Designing a minibinder against ribosomal protein uL10

How does a small protein cover a long strip of greasy side chains that has charged groups along its borders? That is the problem posed by this largely helical site on large ribosomal subunit protein uL10 from Thermotoga petrophila.

Target sequence: MLTRQQKELIVEEMSEIFKKTSLILFADFLGFTVADLTELRSKLREKYGDGARFRVVKNTLLNLALKNAEYEGYEEFLKGPTAVLYVTEGDPVEAVKIVYNFYKDKKADLSRLKGGFLEGKKFTAEEVENIAKLPSKEELYAMLVGRVKAPITGLVFVLSGILRNLVYVLNAIKEKKSE

Starting binder: QSEEEALEKLLEQLNEVFGNYFDKIMEGMSKEERDAFVAAQKRRVNRALKILEEIEKDGPLTEIEQKIYNMLKEMREKFDKWQAIRKAEKELEQ

Predicted structure:
Amino acid sequence: MLTRQQKELIVEEMSEIFKKTSLILFADFLGFTVADLTELRSKLREKYGDGARFRVVKNTLLNLALKNAEYEGYEEFLKGPTAVLYVTEGDPVEAVKIVYNFYKDKKADLSRLKGGFLEGKKFTAEEVENIAKLPSKEELYAMLVGRVKAPITGLVFVLSGILRNLVYVLNAIKEKKSE
Amino acid sequence: QSEEEALEKLLEQLNEVFGNYFDKIMEGMSKEERDAFVAAQKRRVNRALKILEEIEKDGPLTEIEQKIYNMLKEMREKFDKWQAIRKAEKELEQ
Repeated sequence: MLTRQQKELIVEEMSEIFKKTSLILFADFLGFTVADLTELRSKLREKYGDGARFRVVKNTLLNLALKNAEYEGYEEFLKGPTAVLYVTEGDPVEAVKIVYNFYKDKKADLSRLKGGFLEGKKFTAEEVENIAKLPSKEELYAMLVGRVKAPITGLVFVLSGILRNLVYVLNAIKEKKSE
Repeated sequence: QSEEEALEKLLEQLNEVFGNYFDKIMEGMSKEERDAFVAAQKRRVNRALKILEEIEKDGPLTEIEQKIYNMLKEMREKFDKWQAIRKAEKELEQ
């Protein structure tokens, strides 16, 4: 059982993560063995290092963290056992592909991927597959330059990615000046 | 040097995507989705502006940094106007 102080630390940590993450995917993990979850986490660690995690968190703590990060419309995702996939560094769409394919390969009910938020845009369980099949940011950008119709979620992903990369580059400039 | 080249590319991309597709993105969303989307993008814009202001404390912004600063300020103004209109709409709907 977690102490009140430990719970407060988790909420603070998750709040900061949710303020900067490019993705939150809510998932039901019931029926997976410890070995299954370890395998999934290893796939994410191999690709992202510390930049993405699949983490089981109590719904009451998730609720507080999401509220602190000013998310809305998440309550439906917090019914039943909940894990969150979040991406603070790297391509969030690739992380969705990894988890989606893992659930598919284990023949789990894909509706257990409850939905979430991609770059601030809410998506439902029905949309998870569509996100997993999105073209790369480079392909989407090329489509936009060529005036080819793209899905709205892809347009959000491209614009948000540009702003995220801008913050990253500006931070790198700032860090060089402070050395 | 390589950061400055990255900024030039990002400004070009931002002008292209925001300038030509922002309205289409907004039209493709519900009012609640627009609220969340605008809030998220505004947070990113504000964070980028804050970093630029910190950089400026150590000397004048470069030409590309200034252009990005100006673009971000225009984006924030557009987001602020949208949020003000949306707030007024919510008050009328009560």

The binder has 94 residues and three helices, all of which touch the target. Every structure and binding outcome here is computed rather than measured. Each round makes one or more replacements in the parent sequence, the best design so far, and is judged against it.

1. K24A: keep or toss, binding-wise? Prediction: Either, as binding is about the same. In helix 1, lysine and alanine both only graze target I152, so shortening the side chain seems to give up little. The parent sequence retains K24.

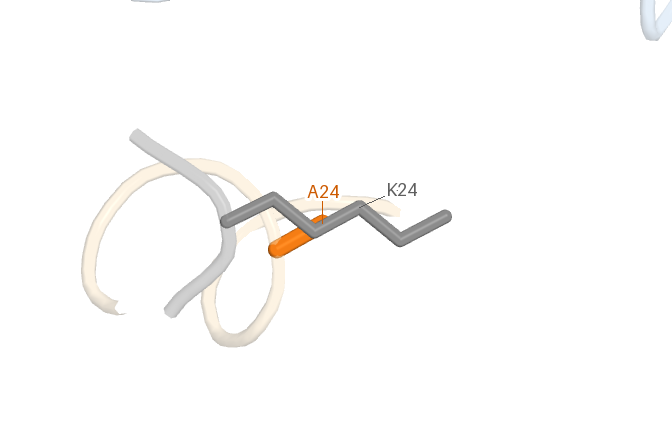
K24A is shown with the old side chain gray and the new one orange, and no target residue (blue in other close-ups) is near enough to draw. The close-ups each come from a single predicted structure, whose polar contacts are dashed; the text counts only contacts that most of the models share.

2. Is F22Y likely to hurt the interaction with the target? Prediction: No, it probably stays the same. Neither ring makes steady contact with the target from this helix 1 position, and the added hydroxyl finds no partner there. F22 stays.

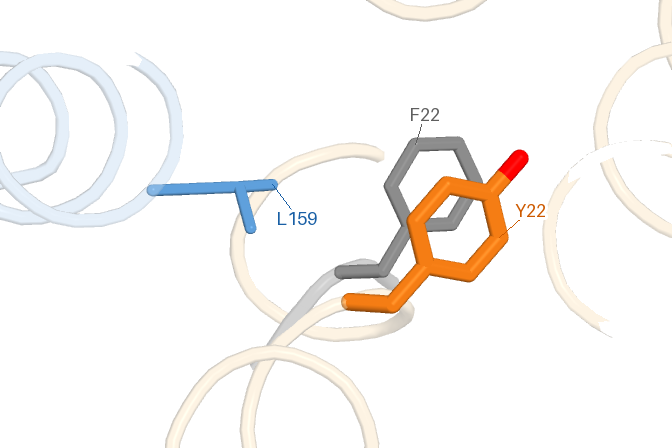
F22Y is shown with target L159.

3. Does I68V leave affinity intact? Prediction: Yes, it is essentially intact. Valine is one carbon smaller than isoleucine, but both reach target L166 from helix 3, which may explain the tolerance. The parent sequence is unchanged.

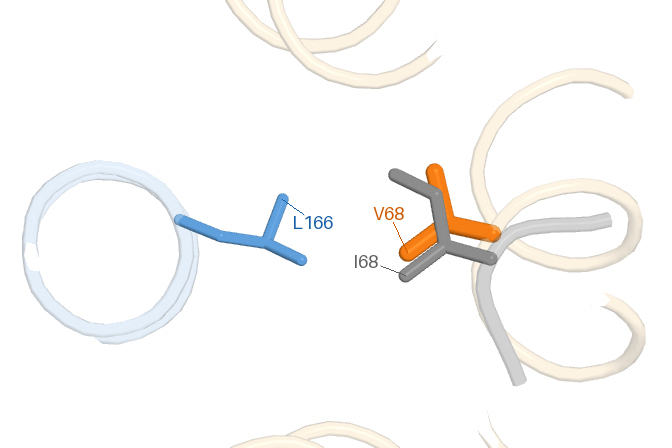
I68V is shown with target L166.

4. V17K: keep or toss? Prediction: Toss, because binding worsens. The valine in helix 1 nestles among target Y141, L144, V158, L159 and I162, whereas lysine touches only Y141. Binder Y21 also loses its hydrogen bond to the backbone of target L144. This hydrophobic patch probably cannot accommodate a charge.

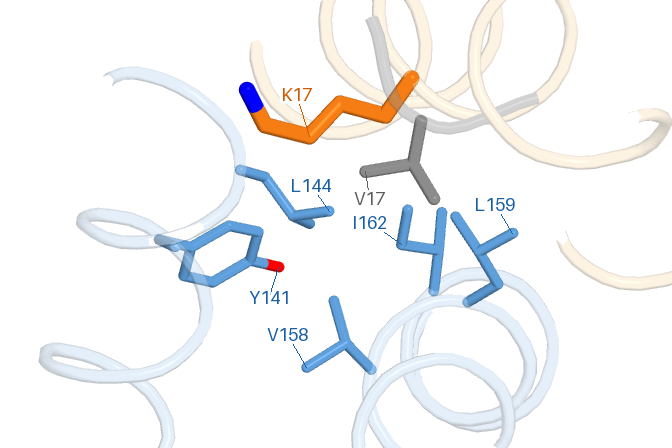
V17K is shown with target Y141, L144, V158, L159 and I162.

5. Would Q13G harm the interaction? Prediction: No, binding should stay about level. Glutamine in helix 1 rests against target Y141 and I162, which glycine hardly reaches, so those contacts appear dispensable in this parent sequence. Q13 is retained.

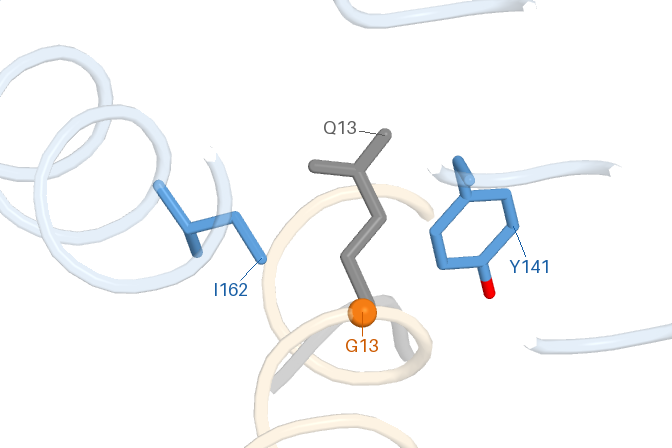
Q13G is shown with target Y141 and I162.

6. Does E32N leave affinity where it is? Prediction: No, it increases greatly. Glutamate in helix 2 has no lasting target contact, while asparagine lies against target E72 and hydrogen-bonds to it. A neutral amide plausibly suits this acidic neighbour better than another negative charge. Binder I25, M29 and E33 also gain contacts with target L159, K121 and G120, respectively. E32N joins the parent sequence.

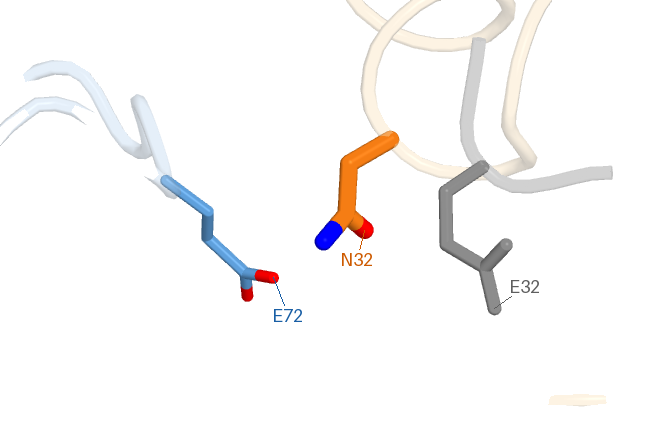
E32N is shown with target E72.

7. K24R: keep or toss? Prediction: Toss, as binding weakens. Lysine only brushes target I152, whereas arginine touches target L155 and hydrogen-bonds to the backbone of A150. Elsewhere, however, binder F37 and Q41 lose their contacts with target E119, and binder E3 parts from target V169. These losses may outweigh the local gain.

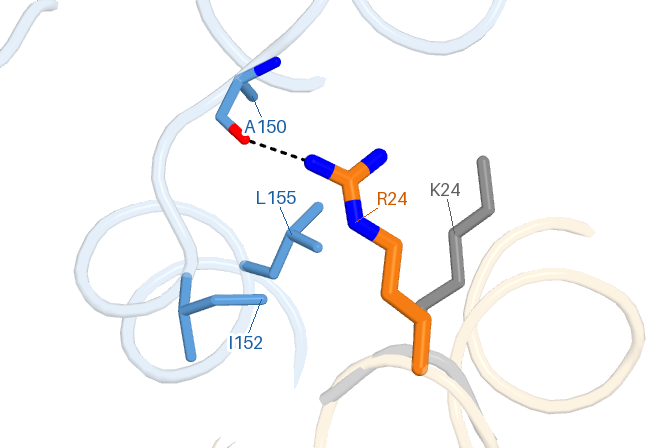
K24R is shown with target A150, I152 and L155.

8. Is R44K likely to hurt binding? Prediction: No, it should help. Both helix 2 side chains form a salt bridge with target E119 and lie against L163 and R164. Arginine also brings its positive charge close to target R164, so lysine may preserve the attraction while easing a repulsion. R44K is carried forward.

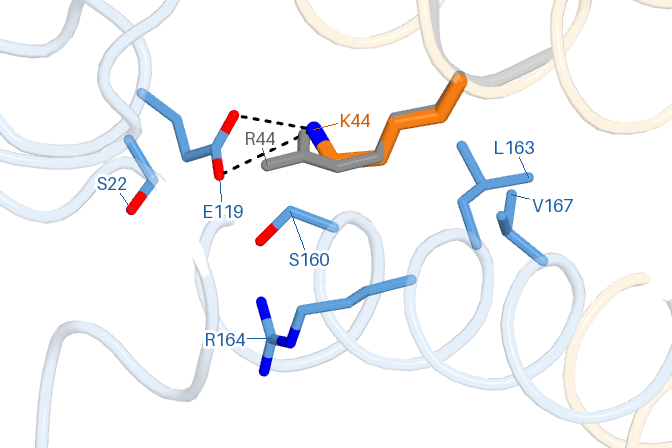
R44K is shown with target S22, E119, S160, L163, R164 and V167.

9. Does Q13G/L14I leave affinity intact? Prediction: No, it drops sharply, and the pair is discarded. In helix 1, glycine again nearly lets go of target Y141 and I162, while isoleucine keeps leucine's contact with target I162 but not L163. Binder F18 and Y21 lose packing too. Round 5 casts suspicion on L14I, but it used an earlier parent sequence, and the combination could be responsible.

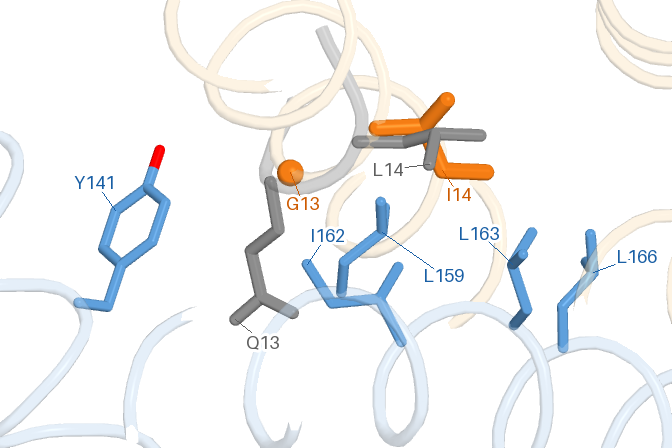
Q13G/L14I is shown with target Y141, L159, I162, L163 and L166.

10. M29E: keep or toss? Prediction: Toss, since binding is far worse. Methionine, in the loop between helices 1 and 2, leans on target K121. Glutamate instead meets target V156, a nonpolar partner for its charge, and the hydrogen bond from binder N32 to target E72 disappears. Methionine may help seat this end of the binder.

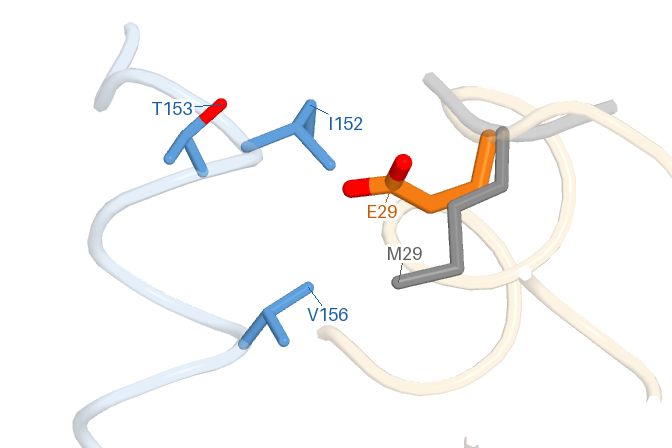
M29E is shown with target I152, T153 and V156, with the old binder laid onto the new pose.

11. Could E4Q/K44N hurt the interaction? Prediction: Yes, it likely hurts a great deal, and neither replacement is kept. Binder position 4, in helix 1, goes from no steady contact to skimming target I173. Binder N44 still touches target L163 and R164 but lacks the salt bridge to E119, which also loses its hydrogen bond from binder Q41. That is a plausible cause, although neither replacement is tested alone.

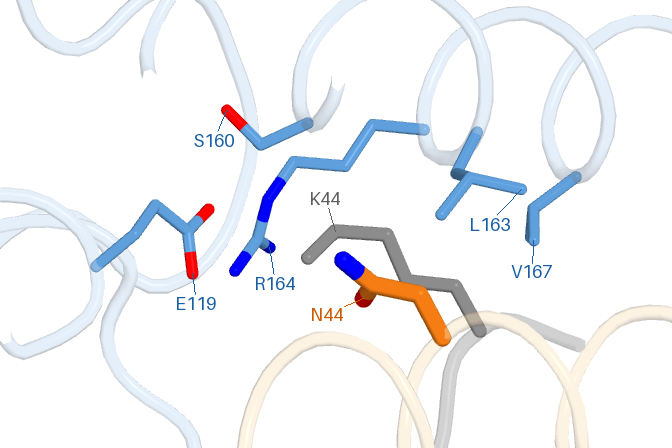
K44N is shown with target E119, S160, L163, R164 and V167.

12. Does K24M preserve affinity? Prediction: No, it falls steeply, so K24 stays. In the current parent sequence lysine rests on target L155, and methionine does likewise. Binder E33 loses touch with target G120, but the contacts do not explain so large a drop.

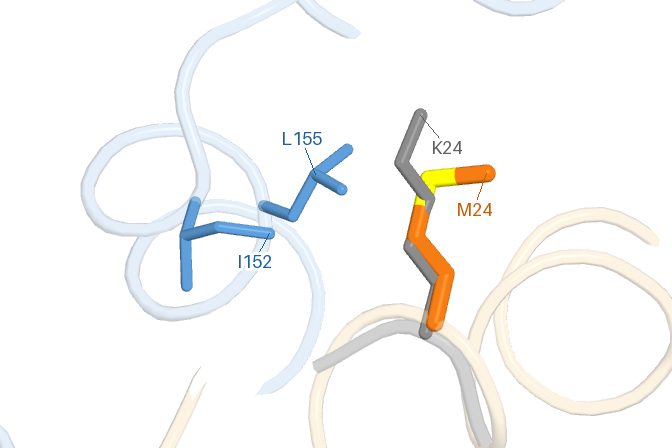
K24M is shown with target I152 and L155.

13. M29Q: keep or toss? Prediction: Toss, because binding is much weaker. Like glutamate, glutamine trades target K121 for V156, and binder L14, E16 and V17 each lose some packing. Since glutamine is neutral, charge alone cannot explain both results. The loop more likely depends on methionine's flexible, nonpolar side chain.

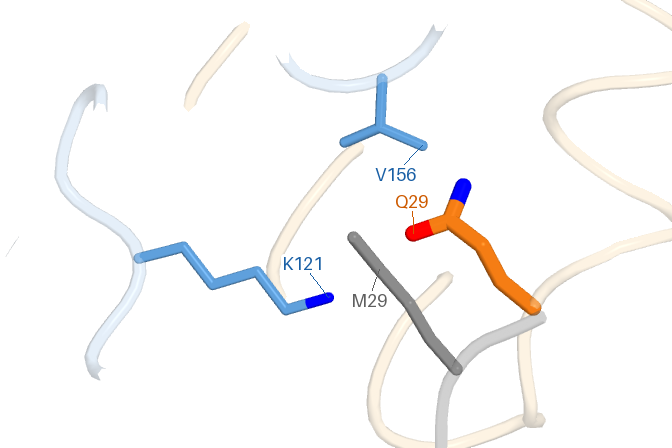
M29Q is shown with target K121 and V156.

14. Is E16Y/L72I likely to harm binding? Prediction: Yes, it probably does, and the pair is set aside. Tyrosine in helix 1 keeps the contact with target Y141 and adds L144 and V145, but gives up glutamate's salt bridge to target R147. Binder position 72, in helix 3, touches target L166 either way. The lost bridge may matter, but the two effects cannot be separated.

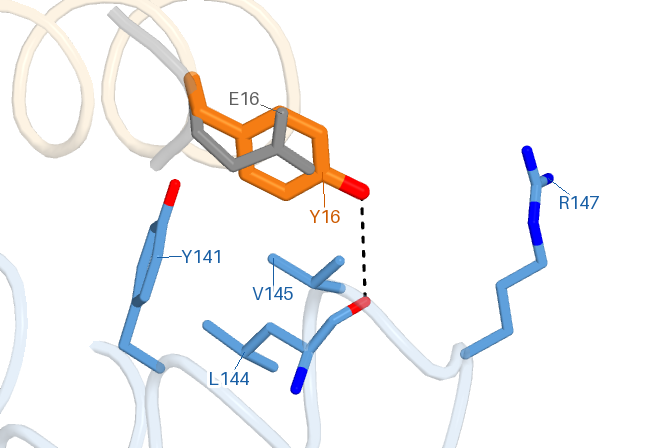
E16Y is shown with target Y141, L144, V145 and R147.

15. Does Q41K leave affinity intact? Prediction: No, it drops a long way, so Q41 stays. Both helix 2 residues lie against target S160 and L163, but lysine hydrogen-bonds to S160 in place of E119. Binder L14, Y21 and I25 also lose hydrophobic contacts. A second positive charge one turn from binder K44 may unsettle the fit.

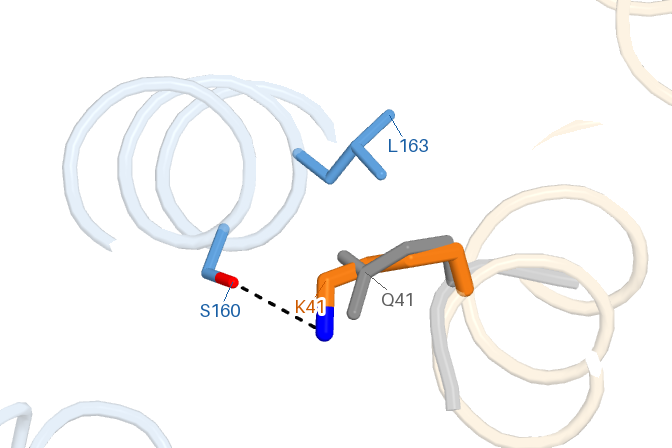
Q41K is shown with target S160 and L163, with the old binder laid onto the new pose.

16. A36I/A40R: keep or toss? Prediction: Keep, as binding improves. In helix 2, A36 scarcely reaches target E119 and G120, and binder A40 only grazes E119. Isoleucine settles against target Y71 and G120. Arginine lies along target K19 and K20, hydrogen-bonding to Y71 and to the backbones of F18, K19 and T21. Binder N32 shifts its hydrogen bonding to the backbones of target E70 and E72. The longer side chains seem to extend the interface, though neither can be credited alone.

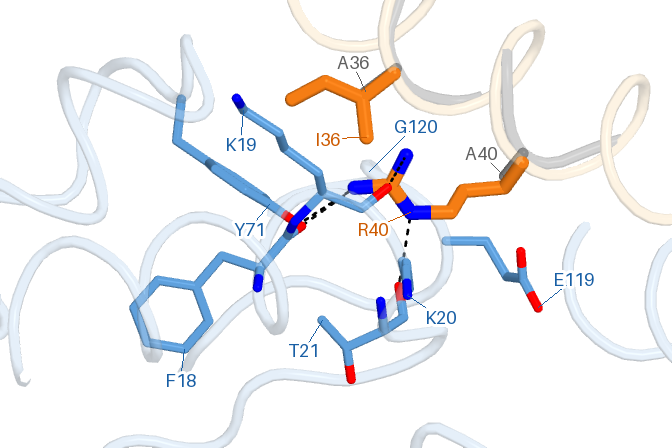
A36I/A40R is shown with target F18, K19, K20, T21, Y71, E119 and G120.

The best design overall carries E32N/A36I/A40R/R44K. It is predicted to bind far better than the starting binder, and its interface is modelled with confidence.

Final binder: QSEEEALEKLLEQLNEVFGNYFDKIMEGMSKNERDIFVARQKRKVNRALKILEEIEKDGPLTEIEQKIYNMLKEMREKFDKWQAIRKAEKELEQ

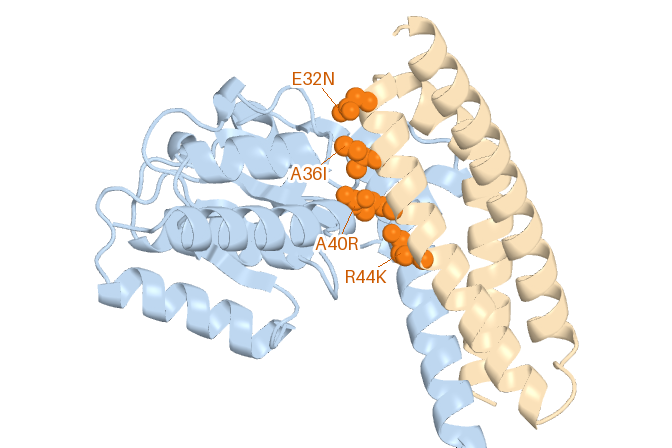
The final complex is shown with the target pale blue, the binder pale orange and the side chains that differ from the start as orange spheres.

The predictions favor a binder that covers the target's hydrophobic strip with nonpolar side chains. Binder L7, L10, L14, V17, F18, Y21 and I25 supply much of that cover, supported by V45, I51, L52, I55, I68, L72 and M75, though many of these positions go untested. Around the border, the favored binder has methionine at 29 against target K121, a neutral amide at 32 beside target E72, and glutamine at 41 with lysine at 44 to engage target E119. Isoleucine at 36 and arginine at 40 are favored as a pair.

The predictions argue against lysine at binder positions 17 or 41, polar replacements at 29, and arginine or methionine at 24, as well as the pairs Q13G/L14I, E4Q/K44N and E16Y/L72I. They favor adding contacts at the border while the hydrophobic packing and the bonds to target E119 stay in place.